# Designing a nanobody against the ribonuclease P protein component

The target is the ribonuclease P protein component from Bacillota.

Target sequence: MERMRRRADFRRCYRNGQKLGGRWMVLHLLARHAEGPGVLRVGFTVSRRVGKAVVRNRVKRRLRESLRRWVMGLSLAGDLVVAARPPAAGASYGDLDEEMGRLLRKAVRLGGAQRGGEGEGPV

Starting nanobody, numbered sequentially like the target: QVQLQESGGGLVQAGGSLRLSCTVSGRGFELAPVGWFRQAAGKGREFVAAMYWLTDQTYHTDSVKGRFTISKDSAKNTMYLQMNSLKPEDTAVYYCAHGYSIKFSSNPKYYGNWGQGTQVTVSS

All structures and binding outcomes here are computed predictions, not measurements.

## 1. Is Y100->H + F104->Y expected to enhance or reduce affinity?

It is expected to enhance it, and this mutant becomes the running best. In the binder's CDR3, H100 keeps tyrosine's contacts around target G36, P37, S75 and A77, and adds hydrogen bonds to the backbone of G38 and S75. A compact polar ring may suit these exposed loop backbones. Y104 gains a backbone hydrogen bond with target G116, so either substitution could contribute.

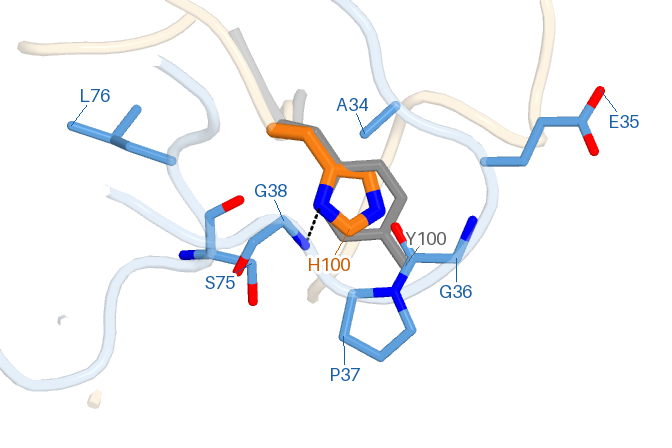
Y100->H near target G36, P37, G38 and S75, with the old side chain gray, the new one orange and target residues blue. Here and below, any dashes link polar atoms that lie close in one sampled model; the text follows the consensus of the predictions, so the two can differ.

## 2. If L31->Y + L54->P were the only difference from the running best, would binding remain the same?

No, it is predicted to fall sharply. Binder L31 in CDR1 normally nestles among target L74, L104, R105 and V108, while L54 in CDR2 lies against helix residues R105, V108 and R109. The mutant cannot be placed reliably on the target. Tyrosine may crowd the hydrophobic patch, or proline may distort CDR2.

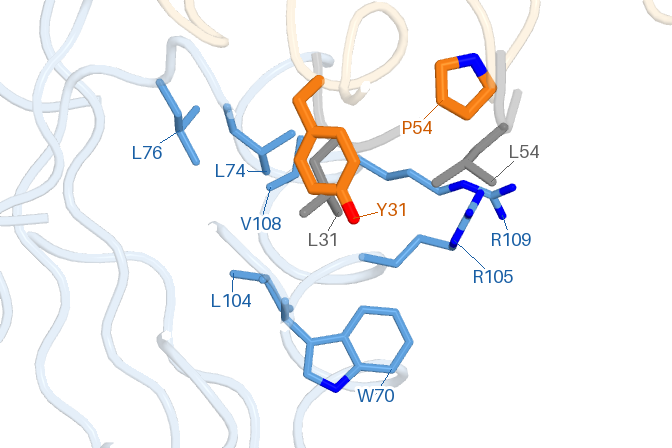
L31->Y + L54->P with target L74, L104, R105, V108 and R109.

## 3. How would binding shift if the binder took on E30->L?

It would likely weaken. E30 in CDR1 forms a salt bridge with target R105, whereas leucine contacts target W70 instead. Binder R27 also loses its packing against target R69 and W70. The new hydrophobic contact apparently cannot make up for these losses.

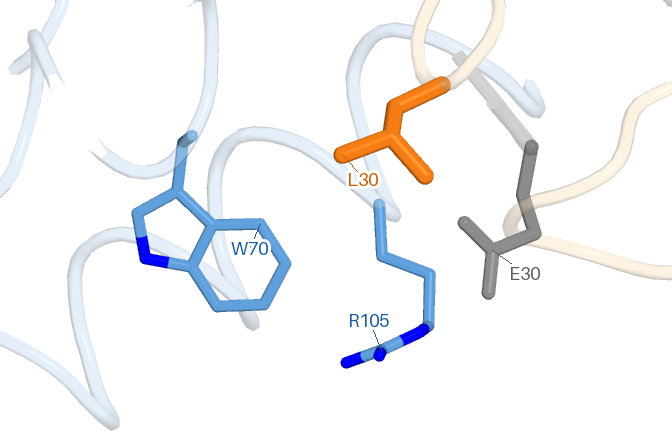
E30->L with target W70 and R105.

## 4. Is H98->M + K109->N likely to strengthen binding?

No, it is probably neutral, so the running best stands. CDR3 position 98 only grazes target L74 with either side chain. Binder N109 gives up lysine's salt bridge to target E35, but stays against that residue and adds a backbone hydrogen bond with G36. The salt bridge may be dispensable, or its loss may be offset.

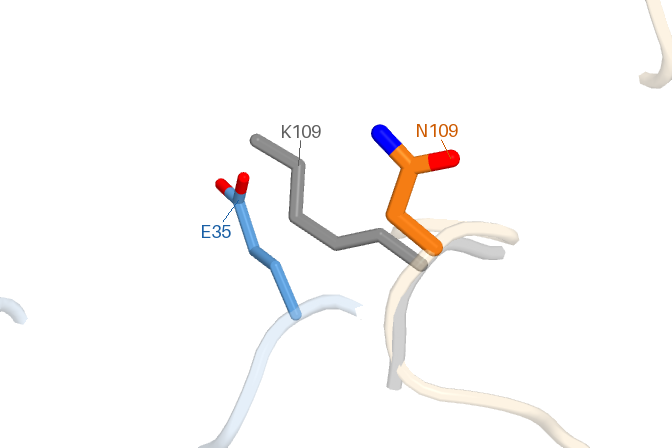
K109->N beside target E35.

## 5. Is the W53->F + Y110->N mutant a weaker or stronger partner for the target?

Stronger, the prediction suggests, and it becomes the running best. In CDR3, Y110 lies along target H33, A34 and E35. The smaller N110 keeps the H33 contact and hydrogen-bonds to the A34 backbone, a natural role for an amide. CDR2 position 53 has no lasting target contact before or after, though an indirect contribution cannot be excluded.

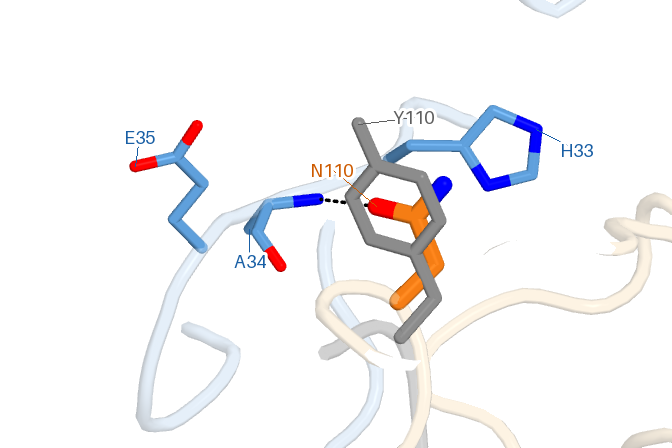
Y110->N beside target H33, A34 and E35.

## 6. Is N107->F + K109->V expected to raise or lower affinity?

It is expected to do neither, and is not kept. In CDR3, F107 reaches target E118, G119 and P122, where asparagine made no consistent contact. Binder V109 touches target E35, as lysine did. The target's glycine-rich tail is probably flexible, so leaning on it may earn little.

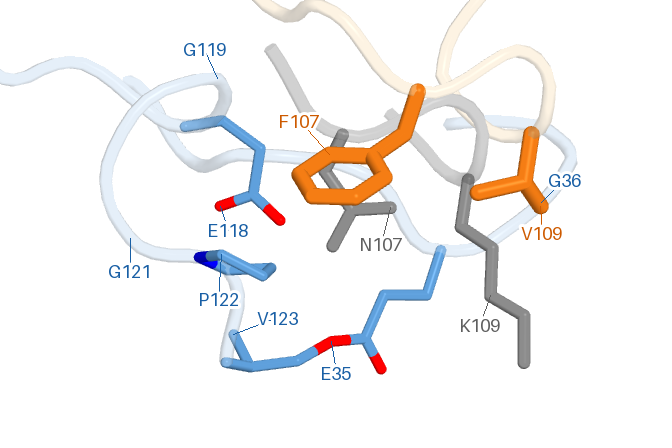
N107->F + K109->V with target E35, E118, G119 and P122.

## 7. Would binding stay the same with R27->Y + N107->S?

No, it is predicted to decrease. R27 in CDR1 hydrogen-bonds to the backbone of target R69, despite their like charges. Tyrosine rests against R69 and W70 but loses that bond. Binder position 107 stays clear of the target, making the lost arginine the likelier cause, although it is not tested alone.

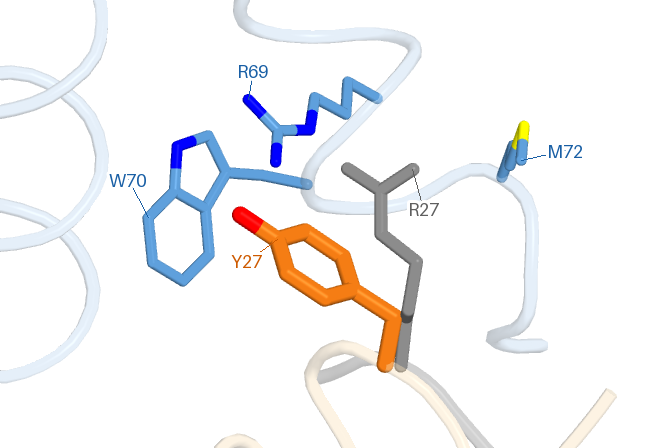
R27->Y near target R69 and W70.

## 8. How would binding respond to Y104->F + S106->R?

It would probably not shift, and the running best stays. Binder Y104 only brushes target H33 at this stage, and the restored phenylalanine contacts target E118. Neither serine nor arginine at CDR3 position 106 settles on the target. This hints that H100 matters more than Y104 in the first mutant, without proving it.

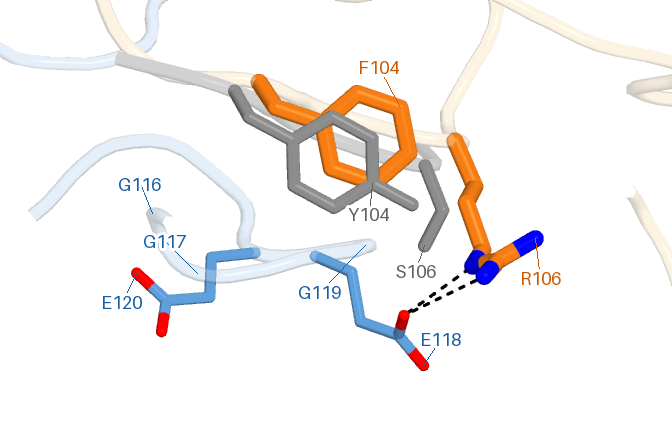
Y104->F + S106->R with target residues G116 to E120.

## 9. Is L31->V likely to strengthen binding?

No, it probably weakens it greatly. Binder V31 still contacts target L104 and V108 and picks up L76, but loses L74 and R105. Valine is hydrophobic too, yet shorter and branched closer to the backbone. Together with the tyrosine mutant, this suggests that the patch needs leucine's particular reach and shape.

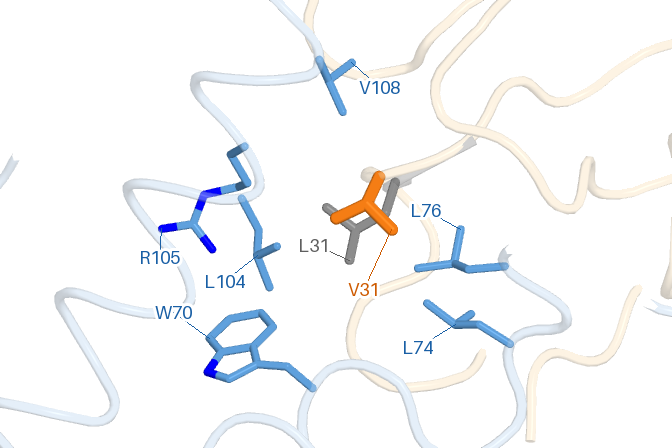
L31->V among target L74, L76, L104, R105 and V108.

## 10. Does F29->I + L54->A make a weaker or stronger partner?

Weaker, according to the prediction. Binder A54 keeps the contact with target V108 but no longer reaches R105. In CDR1, I29 loses phenylalanine's faint touch on target L74. Thinner coverage of the helix is a plausible cause, though F29 may also support the shape of its own loop.

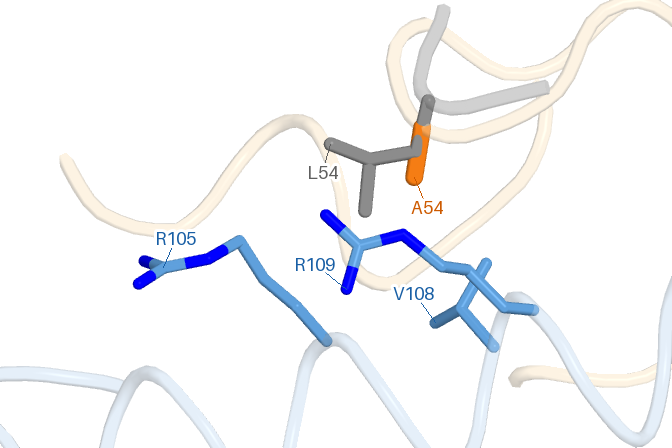
L54->A beside target R105, V108 and R109.

## 11. Is L54->F expected to enhance or reduce affinity?

It is expected to reduce it greatly. Binder F54 retains leucine's contacts with target R105 and V108 and adds R109, while binder Y52 loses its contact with target G112. The contacts alone do not explain so large a drop. The rigid ring may disturb how CDR2 sits on the helix, and all the mutants replacing L54 so far are consistent with a preference for leucine.

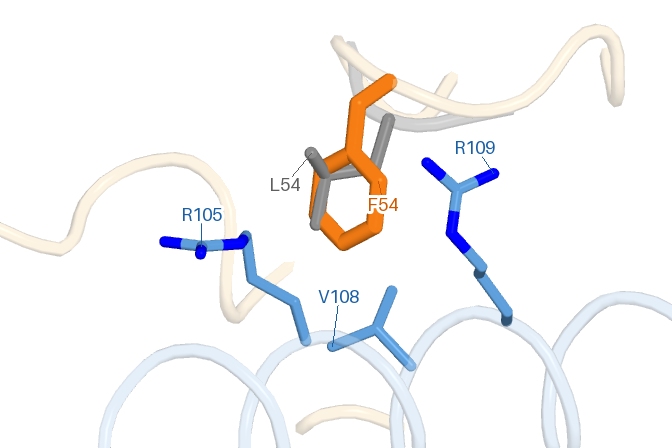
L54->F beside target R105, V108 and R109.

## 12. With I102->Y + S106->K as the only difference, would binding remain the same?

No, it is predicted to drop. I102 in CDR3 sits between target strand residues L29 and A31 and helix residues A107 and V108. Tyrosine keeps those contacts and extends to G111. Binder K106 gains a salt bridge with target E120 and a backbone hydrogen bond to E118. The added contacts leave the loss unexplained, though tyrosine may be too bulky or polar for this hydrophobic site.

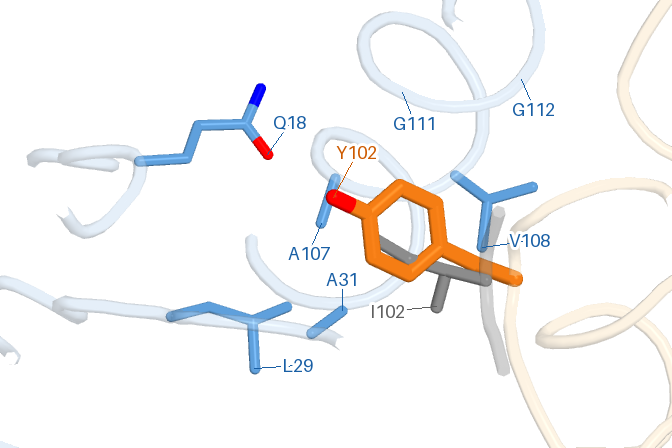
I102->Y among target L29, A31, A107, V108 and G111.

## 13. How would binding shift if the binder took on N113->L?

It would probably strengthen, and this mutant becomes the running best. N113 in CDR3 hydrogen-bonds to target S75, whereas leucine only skims G73, L74 and S75. Binder Q1 and V2 gain contacts with target G73 and L74 respectively, and E30 with R105. Leucine's own contacts hardly account for the gain, so it may help its neighbors settle against this loop.

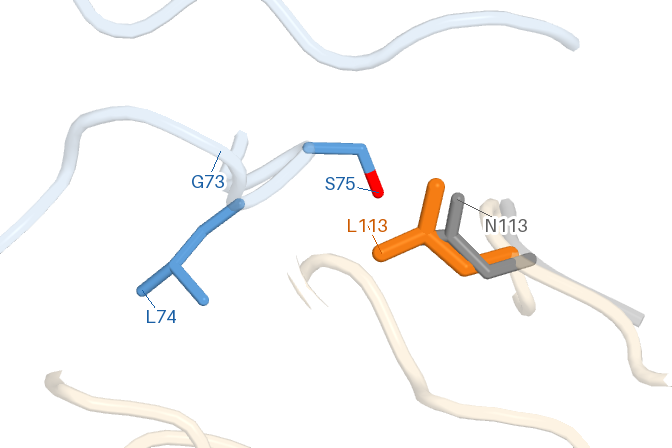
N113->L near target G73, L74 and S75.

## 14. Is T55->V + K103->L likely to strengthen binding?

No, it is probably neutral, and is not carried forward. In CDR2, V55 contacts target R109 just as the similarly shaped threonine does. In CDR3, L103 lies against target A31, R32 and H33, where lysine only grazed A31 and H33. This largely polar stretch may offer little reward for extra hydrophobic contact.

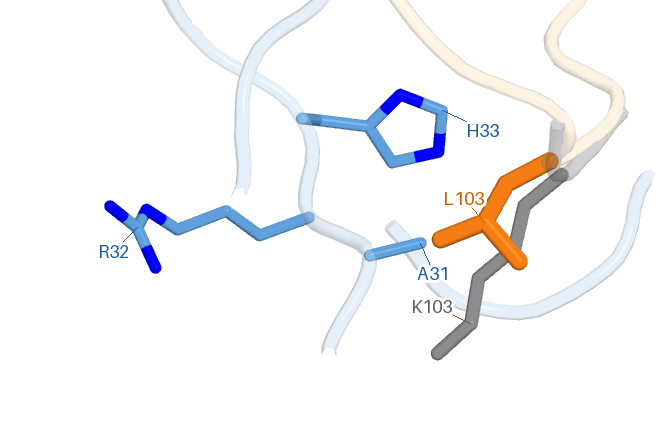
K103->L beside target A31, R32 and H33.

## 15. Is the V34->I + T55->V mutant a weaker or stronger partner?

Neither, the prediction suggests, so the running best is unchanged. Binder position 34 in CDR1 makes no persistent target contact as valine or isoleucine. V55 again preserves the contact with target R109, suggesting that threonine's hydroxyl is not needed there.

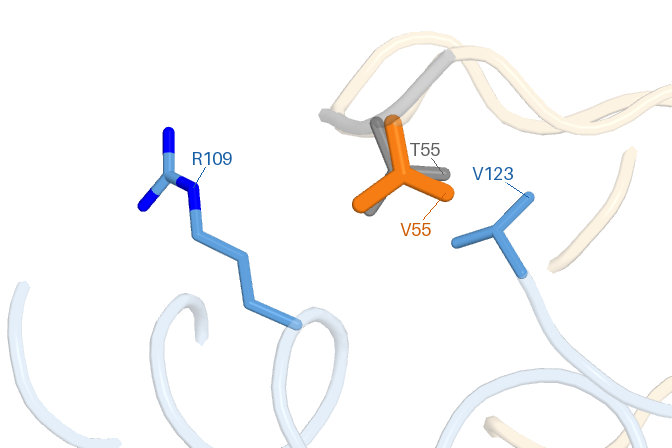
T55->V with target R109 and V123.

## Which design comes out best?

The best is mutant 13, carrying W53->F + Y100->H + F104->Y + Y110->N + N113->L. It is predicted to bind far better than the starting nanobody, with moderate confidence in the modelled interface.

Final sequence: QVQLQESGGGLVQAGGSLRLSCTVSGRGFELAPVGWFRQAAGKGREFVAAMYFLTDQTYHTDSVKGRFTISKDSAKNTMYLQMNSLKPEDTAVYYCAHGHSIKYSSNPKNYGLWGQGTQVTVSS

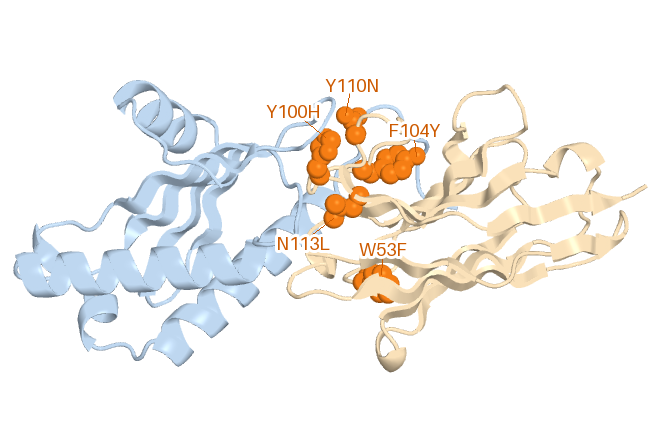
The final complex, with the target pale blue, the binder pale orange and the side chains that differ from the start as orange spheres.

## What does this target want from a binder?

The predictions favor well-fitted aliphatic side chains around target V108. Binder L31 meets the patch that includes target L74 and L104, binder L54 covers the helix at R105, and binder I102 fits between target A31 and A107. Every mutant that alters one of these fares worse, most clearly L31->V and L54->F, each tested alone.

Around this core, the predictions favor keeping binder E30 near target R105 and binder R27 near target R69 and D97, although E30's salt bridge is absent from the final model. Compact polar residues, binder H100 and N110, appear to suit the target loop from H33 to G36, though each arrives with a second substitution. Leucine is favored over asparagine at binder position 113, while positions 55 and 109 seem tolerant.

The predictions argue against shrinking the core side chains or replacing them with aromatic rings. Extra contacts with the target's glycine-rich tail bring no clear predicted benefit, and fit appears to matter more than simply touching more of the target.